Binder substitutions against a YdhG-like domain-containing protein

The binder covered a strand surface of the target, a YdhG-like domain-containing protein, where tyrosines lay between loops bearing a tryptophan, another tyrosine and a lysine, with further basic side chains nearby. It was a helical minibinder of 79 residues. All structures and effects on binding described here were computed, not measured in a laboratory.

Target sequence: MAQHFDNVDEYIASFPAEVQGTLQEIRRRCHEAVPESGEVISYGIPTITLNGKYVVYFAGWAHHISVYPVPAGDEAFEAAIAPYRAAKGTLKFPLGKPVPYELIEKTAARLAAGRRGPQPPSDTQDGGR

Starting binder sequence: LKEANLTEDSKEELREIYERYKGNYEMLLKVAFAVYLFQYYDDKEIEKQFEEYRKDRKRILREIKPILEKKLGVKVIEN

The predicted pose of the binder on its target:
Amino acid sequence: MAQHFDNVDEYIASFPAEVQGTLQEIRRRCHEAVPESGEVISYGIPTITLNGKYVVYFAGWAHHISVYPVPAGDEAFEAAIAPYRAAKGTLKFPLGKPVPYELIEKTAARLAAGRRGPQPPSDTQDGGR
Amino acid sequence: LKEANLTEDSKEELREIYERYKGNYEMLLKVAFAVYLFQYYDDKEIEKQFEEYRKDRKRILREIKPILEKKLGVKVIEN
Repeated sequence: MAQHFDNVDEYIASFPAEVQGTLQEIRRRCHEAVPESGEVISYGIPTITLNGKYVVYFAGWAHHISVYPVPAGDEAFEAAIAPYRAAKGTLKFPLGKPVPYELIEKTAARLAAGRRGPQPPSDTQDGGR
Repeated sequence: LKEANLTEDSKEELREIYERYKGNYEMLLKVAFAVYLFQYYDDKEIEKQFEEYRKDRKRILREIKPILEKKLGVKVIEN
């Protein structure tokens, strides 16, 4: 099993075909929600970037996909994410159920709006990629 | 780094990290560090901890190691 990925394409390719489709759609929806965003692998995890900042992380697991972190939101947003909140900073989406891509888009957009300080994307990911 | 109570759902990802990366000490702890933060910290606190990692990577990895070992009941072998 590859333990180090240089890019999101390699990361996704390491998963079963069914999971690859879900990961690609999350990737696509995040880019739609964060116009002009880029992507890297950070801490071993696919990461959407904007202006040198880490916006949102997503990862595949054996039986679910996770999106990190969880932004603050109004009462409606909190109610919408409640079924998927597995932890303070984790939304969890079982692979056997429909994935709410529009909610993931809202999550990514809120995270993008909240980013302020610099966070260089490359050093923490590879330590010298 | 705070030591917090993990739910069983929270531990699932950490267990998968352990199995996926146990042959690569630094990657194991680096990925575990990030996912651990995602369990217990809000967005602002997570950014602060990533900054601490960039300042002193070795210290942060030393801090997460015993947390991971205790939470999963495993031993992480330094290579």

Target residues are labelled as such throughout, and all others belong to the binder. At the start, helix 1 lay across target Trp61, while helices 2 and 3 met target Tyr43 and Tyr57. Each trial was made on and compared with the reference, the best design up to that point.

1. Binding to the target, given Lys44 to Gln, was predicted to stay level. Neither side chain made steady contact from this loop position, so its charge seemed to matter little. Elsewhere, Asp9 lost its salt bridge to target Lys92 at no evident cost. The starting design remained the reference.

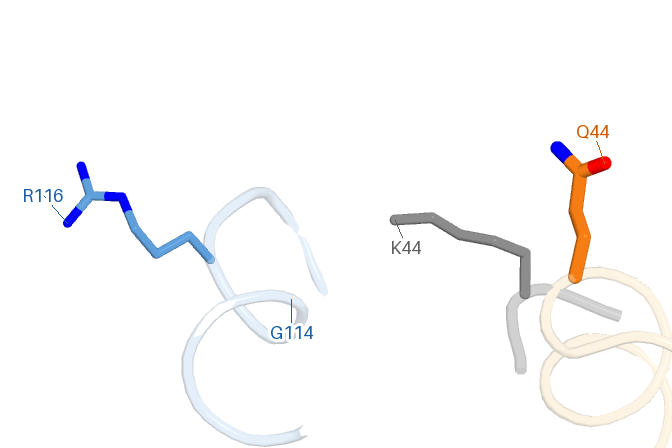
Lys44 to Gln near target Gly114 and Arg116, with the old side chain gray, the new one orange and target residues blue. These views use one predicted model apiece and draw its polar contacts as dashes; the text goes by what most predictions agree on, which may be fewer bonds.

2. With Met27 to Leu and Ile46 to Met, the binder was predicted to grip the target better. Leu27 in helix 2 only grazed target Gln3 and Gly44, much as methionine had, while position 46 in helix 3 lost a faint contact with target Pro69. Arg20 gained a hydrogen bond to target Ser14, but the substituted residues themselves offered no clear explanation. Both were carried forward.

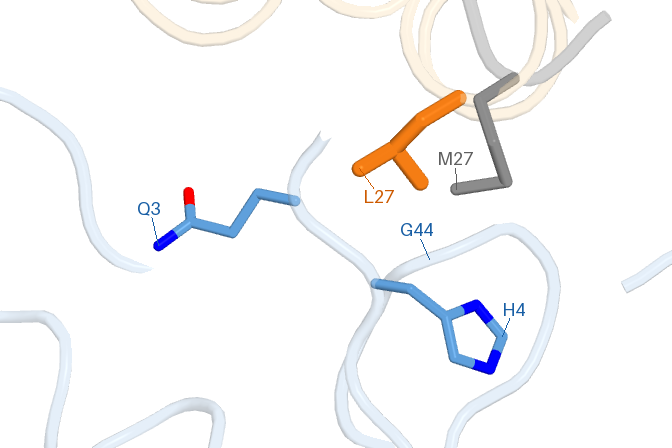
Met27 to Leu beside target Gln3, His4 and Gly44.

3. In the variant with Asn5 to Asp and Met46 to Val, predicted recognition of the target was intact. Loop position 5 made no lasting contact in either form, and Val46 merely brushed target Tyr54, suggesting that both were peripheral. Neither substitution was kept.

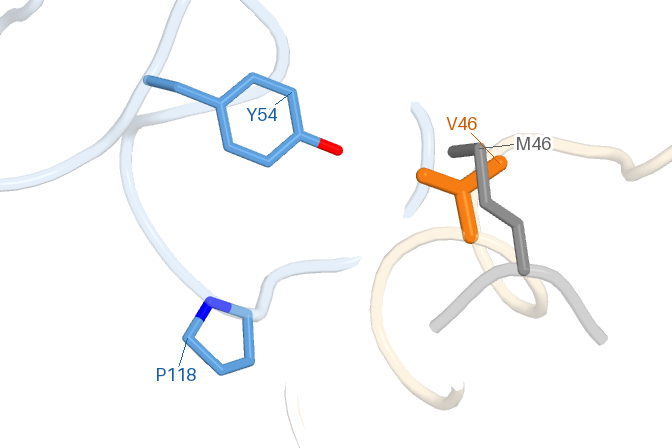
Met46 to Val with target Tyr54 and Pro118.

4. The variant with Asp9 to Phe and Gly23 to Met was expected to bind the target worse. Asp9 in helix 1 had rested against target Ala86, whereas phenylalanine found no steady partner, and Met23 in the loop scarcely reached target Ala2. The binder shifted, and Glu13 lost its hydrogen bond to target Tyr68. Added bulk at either site may have unsettled the fit, and the reference stood.

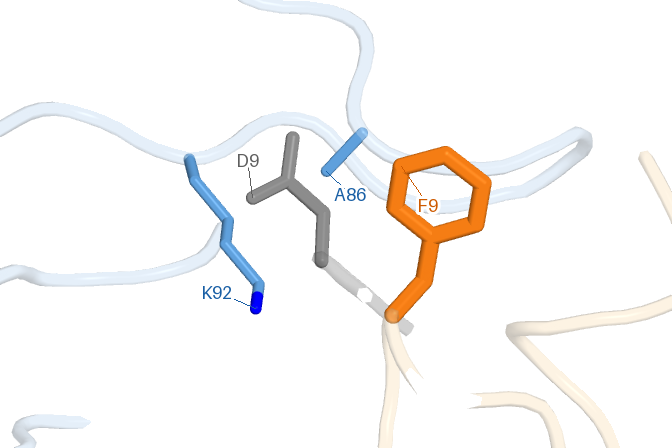
Asp9 to Phe with target Ala86 and Lys92.

5. With Glu13 to Tyr and Lys30 to Leu, computed affinity declined relative to the reference. Glu13 in helix 1 had hydrogen-bonded to target Trp61, His64, Ser66 and Tyr68; tyrosine lost the bond to the histidine. Leu30 in helix 2 still met target Tyr43 but could not replace lysine's salt bridge to target Asp123. The binder also moved. Either polar loss could have mattered, and the pair was dropped.

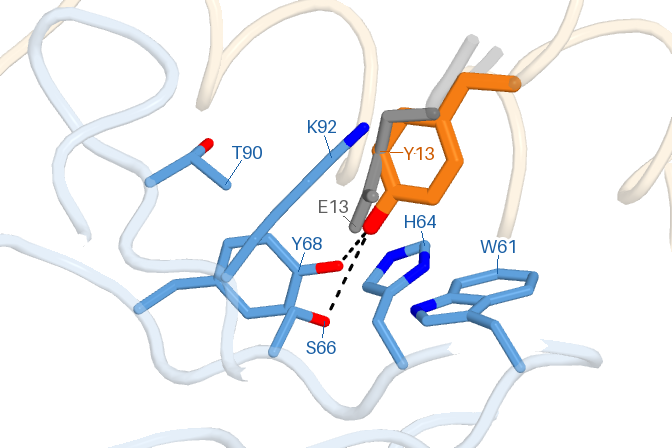
Glu13 to Tyr among target Trp61, His64, Ser66 and Tyr68.

6. Under Gln39 to Met and Phe50 to Met, predicted affinity hardly moved. Met39 in helix 2 gave up a hydrogen bond to target Thr90 but retained the packing against target Ala87 and the backbone bond to target Lys88. Met50 in helix 3 lay against target Tyr43 as phenylalanine had. Flexible methionine apparently served at both sites, though the reference was unchanged.

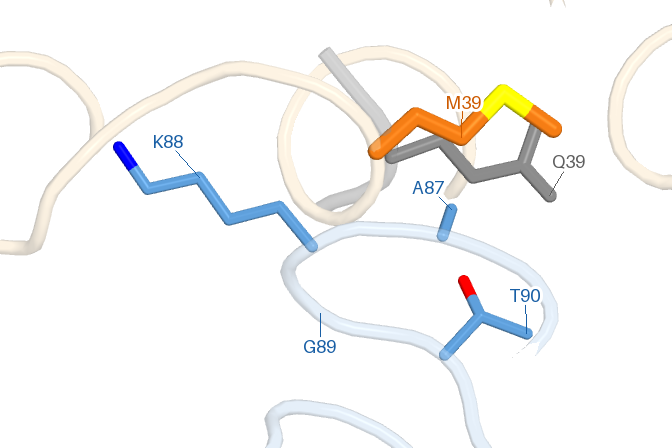
Gln39 to Met beside target Ala87, Lys88, Gly89 and Thr90.

7. Modelled binding, given Glu12 to Trp and Glu47 to Met, dropped sharply. Position 12 in helix 1 exchanged a salt bridge with target Lys92 for packing against target His64. Position 47 in helix 3, previously just touching target Pro118, now met target Arg115 and Gln119, and the binder changed position. The new packing probably compensated poorly for removing acids near basic residues. Both substitutions were discarded.

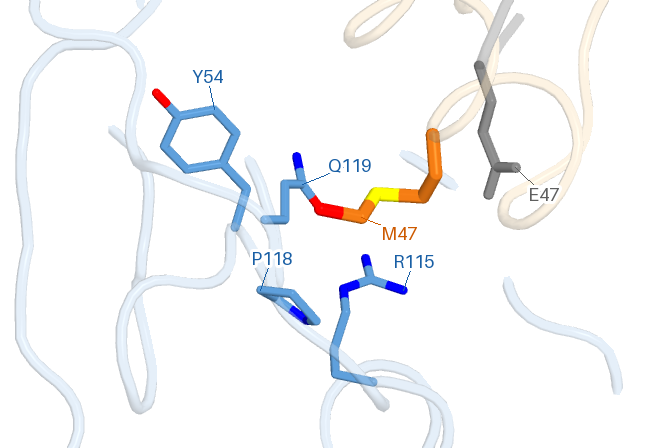
Glu47 to Met with target Arg115, Pro118 and Gln119.

8. With Lys30 to Glu and Arg57 to Lys, the binder was predicted to grip the target worse. Glu30 stayed against target Tyr43, but the salt bridge to target Asp123 disappeared and the pose altered. Position 57 in helix 4 lost only a glancing contact with target Asp126. The charge reversal was a plausible cause, though it was not tested alone. The reference was retained.

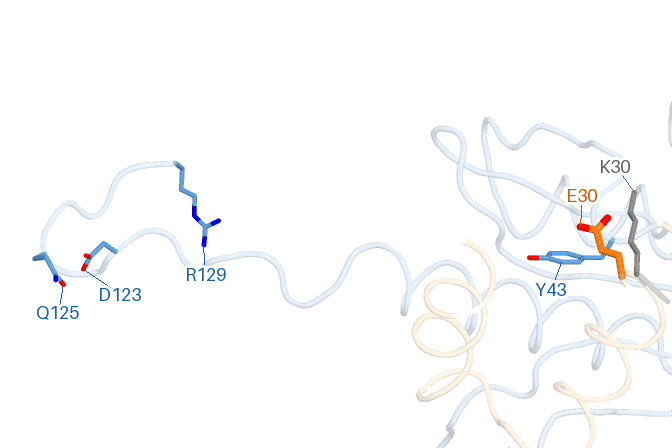
Lys30 to Glu with target Tyr43 and Asp123.

9. In the variant with Phe33 to Ile and Tyr53 to Val, modelled recognition was preserved. Both rings, from helices 2 and 3 respectively, had pressed against target Tyr43. Val53 maintained that contact while Ile33 nearly lost it, so neither ring appeared essential. The pair was not adopted.

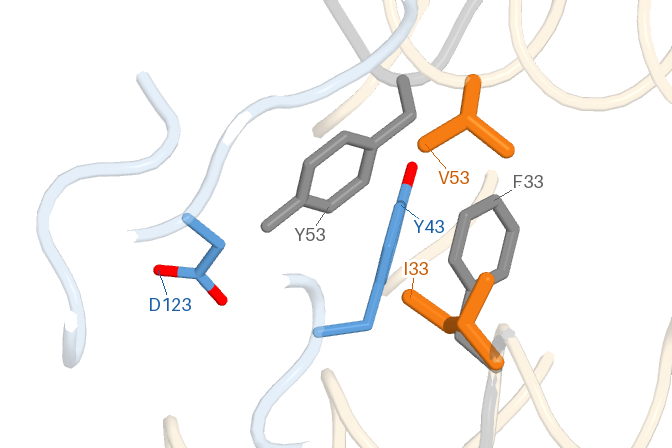
Tyr53 to Val and Phe33 to Ile with target Tyr43 and Asp123.

10. The variant with Phe38 to His and Phe50 to Leu was expected to bind far worse. His38 in helix 2 kept phenylalanine's contacts with target Tyr57, Tyr68 and Pro69 and its backbone bond to target Gly89, and Leu50 still reached target Tyr43. However, Gln39 lost its hydrogen bonds to target Lys88 and Thr90. A polar ring may have suited this aromatic patch poorly, or branched leucine may have fitted less well than methionine had. Neither was kept.

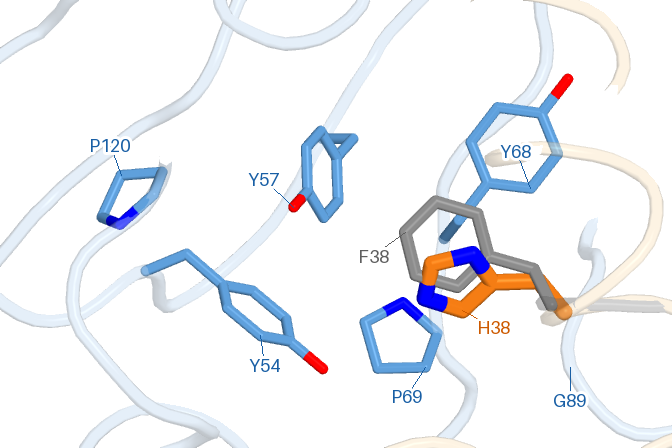
Phe38 to His among target Tyr57, Tyr68, Pro69 and Gly89.

11. For Gly23 to Glu with Tyr53 to Arg, computed affinity fell below that of the reference. Glu23 gained contact with target Met1, but Arg53 left target Tyr43, which both tyrosine and valine had touched. Lost nonpolar packing was one possible reason. Another was the loss of a flexible loop glycine, also replaced in trial 4. The reference stood.

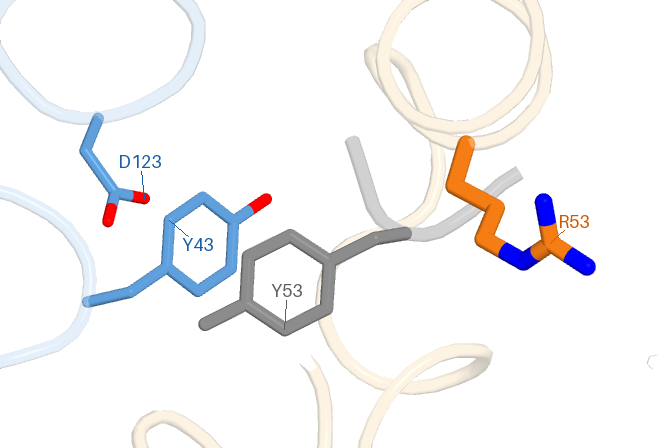
Tyr53 to Arg with target Tyr43 and Asp123.

12. Under Ile17 to Val, predicted affinity moved upward. This helix 1 position sat against target Trp61 before and after, and elsewhere Phe50 gained contact with target Pro118. As the only substitution, valine accounted for the gain, although the contacts did not show how. Being a carbon smaller, it perhaps let the helix settle more comfortably on the indole ring. The variant became the reference.

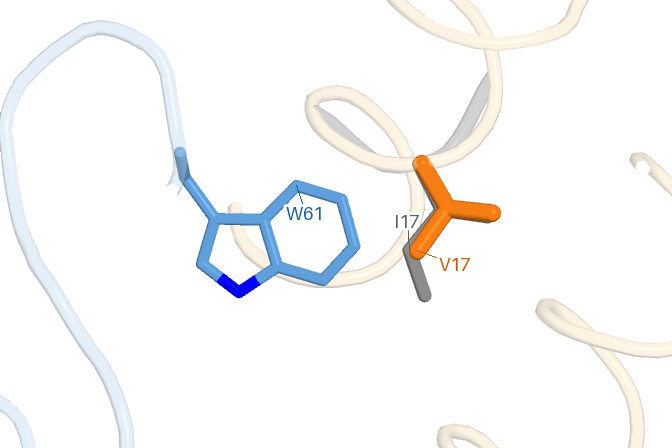
Ile17 to Val beside target Trp61.

13. Predicted binding, given Asn24 to Ser and Arg54 to Lys, dropped. Asn24 had leaned on target Ala2, and Arg54 had skimmed target Gln119 and Pro120. Neither shorter replacement held a contact, which suggested that reach mattered in at least one of these loops. Both were set aside.

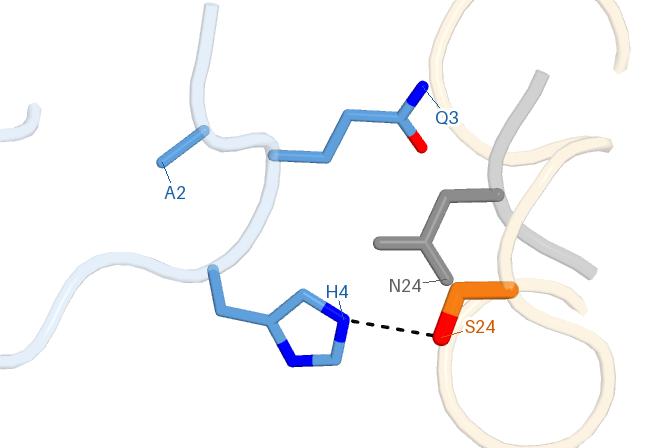
Asn24 to Ser with target Ala2, Gln3 and His4.

14. With Ala34 to Glu and Glu47 to Val, the modelled grip on the target was much worse. Ala34 in helix 2 had sat against target Tyr43. Glutamate kept that contact and added a hydrogen bond to target Ser42, but Phe50 lost its hold on the tyrosine. Val47 lacked glutamate's light contacts with target Arg116 and Gly117. Crowding a charge into position 34 or removing one from 47 could each have been costly. The pair was rejected.

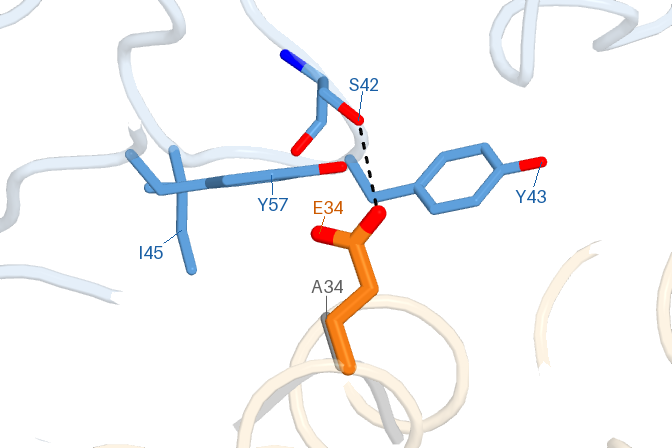
Ala34 to Glu among target Ser42, Tyr43, Ile45 and Tyr57.

15. In the Tyr40 to Val variant, predicted recognition was about the same. Either side chain at this helix 2 position only grazed target Lys88, so the ring seemed to add little to the interface. The reference kept its tyrosine.

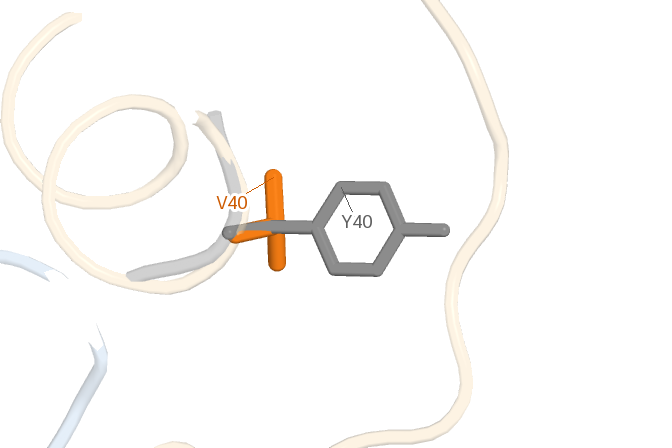
Tyr40 to Val, with no target residue near enough to be drawn.

16. The variant with Lys30 to Phe and Ala34 to Phe was expected to bind much more weakly. Phe34 reached beyond target Tyr43 to target Ile45, Tyr57 and Tyr68. Phe30 stayed on target Tyr43 without the salt bridge to target Asp123, and Glu13 lost its hydrogen bond to target Trp61. Despite the added contacts, position 34 may have had too little room, as in trial 14, although the lost charge could also have contributed. Neither was retained.

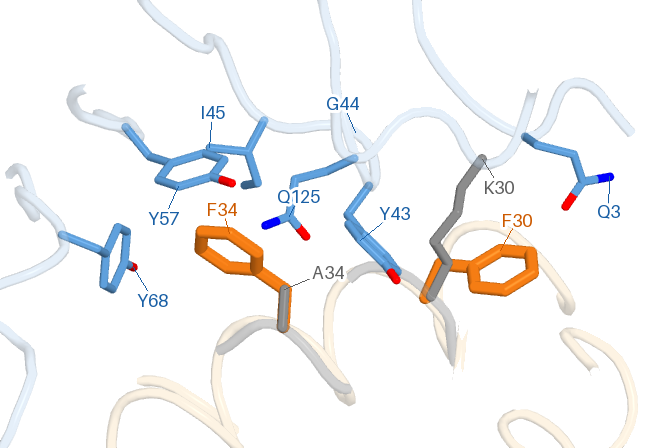
Ala34 to Phe and Lys30 to Phe with target Tyr43, Ile45, Tyr57 and Tyr68.

17. With Tyr21 to Ile and Gln39 to Tyr, computed affinity declined steeply relative to the reference. Tyr21 in helix 1 had lain against target Phe5 and Trp61, and Gln39 had engaged target Ala87, Lys88 and Thr90. The variant could not be placed reliably on the target, so its contacts and the cause of the decline remained unknown. It was not carried forward.

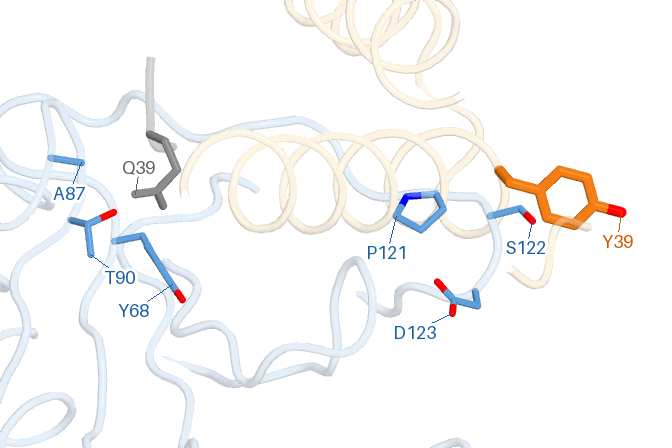
Gln39 to Tyr, laid onto the reference pose, with target Tyr68, Ala87 and Thr90.

18. Under Met46 to Ile and Glu47 to Asp, predicted affinity rose. Isoleucine, the starting residue, settled against target Pro69, which methionine had only brushed. Asp47 formed a salt bridge with target Arg115, whereas glutamate had made weak contacts with target Arg116 and Gly117. Nearby, Asp42 and Asp43 gained packing against target Lys88 and Pro69 respectively. The shorter acid may have placed its charge better, though the two effects were not separated. Both entered the reference.

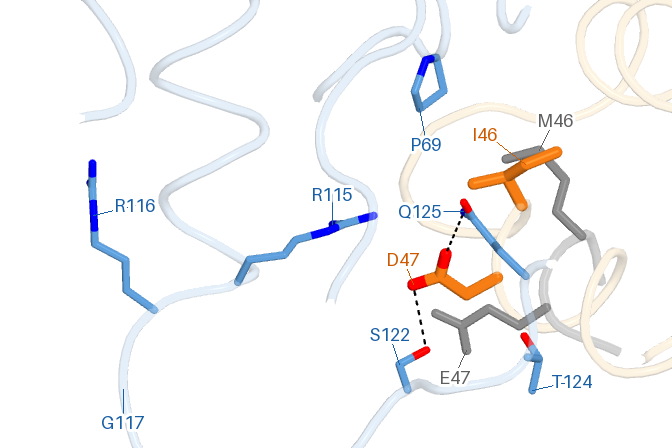
Glu47 to Asp and Met46 to Ile with target Pro69, Arg115, Arg116 and Gly117.

19. Modelled binding, given Glu16 to Gln and Phe50 to Val, dropped greatly. Gln16 in helix 1 preserved the contacts with target Trp61 and Ala62 but lost target His64. Val50 still touched target Tyr43, while Glu12 lost its salt bridge to target Lys92. The modest local changes did not fully explain the fall; the missing charge or valine's smaller surface may have contributed. The reference was unchanged.

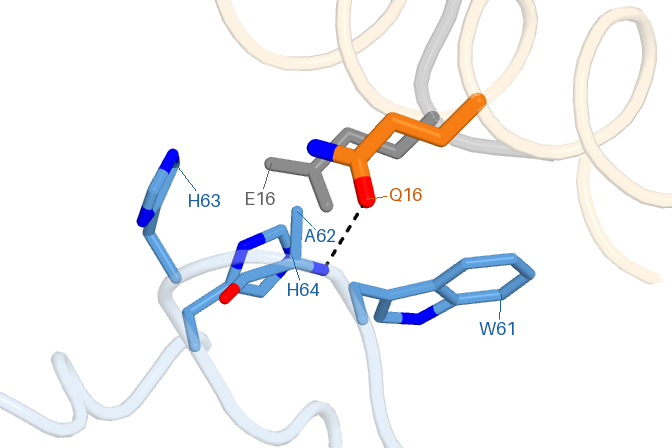
Glu16 to Gln beside target Trp61, Ala62, His63 and His64.

The best design overall came from trial 18. It differed from the start by Ile17 to Val, Met27 to Leu and Glu47 to Asp, and was predicted to bind far better, with a confidently modelled interface.

Final binder sequence: LKEANLTEDSKEELREVYERYKGNYELLLKVAFAVYLFQYYDDKEIDKQFEEYRKDRKRILREIKPILEKKLGVKVIEN

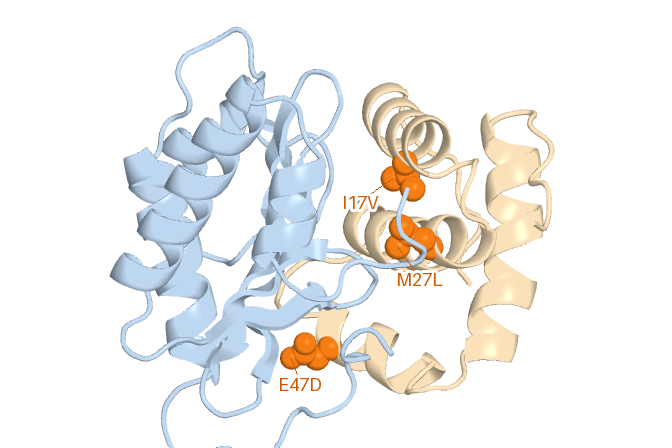
The final complex, with the target pale blue, the binder pale orange and side chains that differ from the start as orange spheres.

On helix 1, the predictions favored a compact Val17 against target Trp61, accompanied by Glu16, Arg20 and Tyr21. Glu13 supplied hydrogen bonds to target Trp61, His64, Ser66 and Tyr68, and Glu12 paired with target Lys92. On helices 2 and 3, they favored a small Ala34 and either phenylalanine or methionine at position 50 against target Tyr43, with Phe38 on target Tyr57, Tyr68 and Pro69 and glutamine or methionine at 39. Ile46 also met target Pro69. Acids suited the basic edge, where Asp43 and Asp47 paired with target Arg115, and Glu45 with target Lys88.

The predictions tolerated the replacements tried at 5, 33, 40 and 44. They disfavored variants with larger residues at 34, histidine at 38, leucine or valine at 50, arginine at 53, or hydrophobic and aromatic residues in place of the acids at 9, 12, 13 and 47. Variants replacing Gly23 or Lys30 also fared worse, although neither residue was a steady contact in the final complex. All these cautions came from paired substitutions, so they applied more firmly to the combinations tried than to any single residue.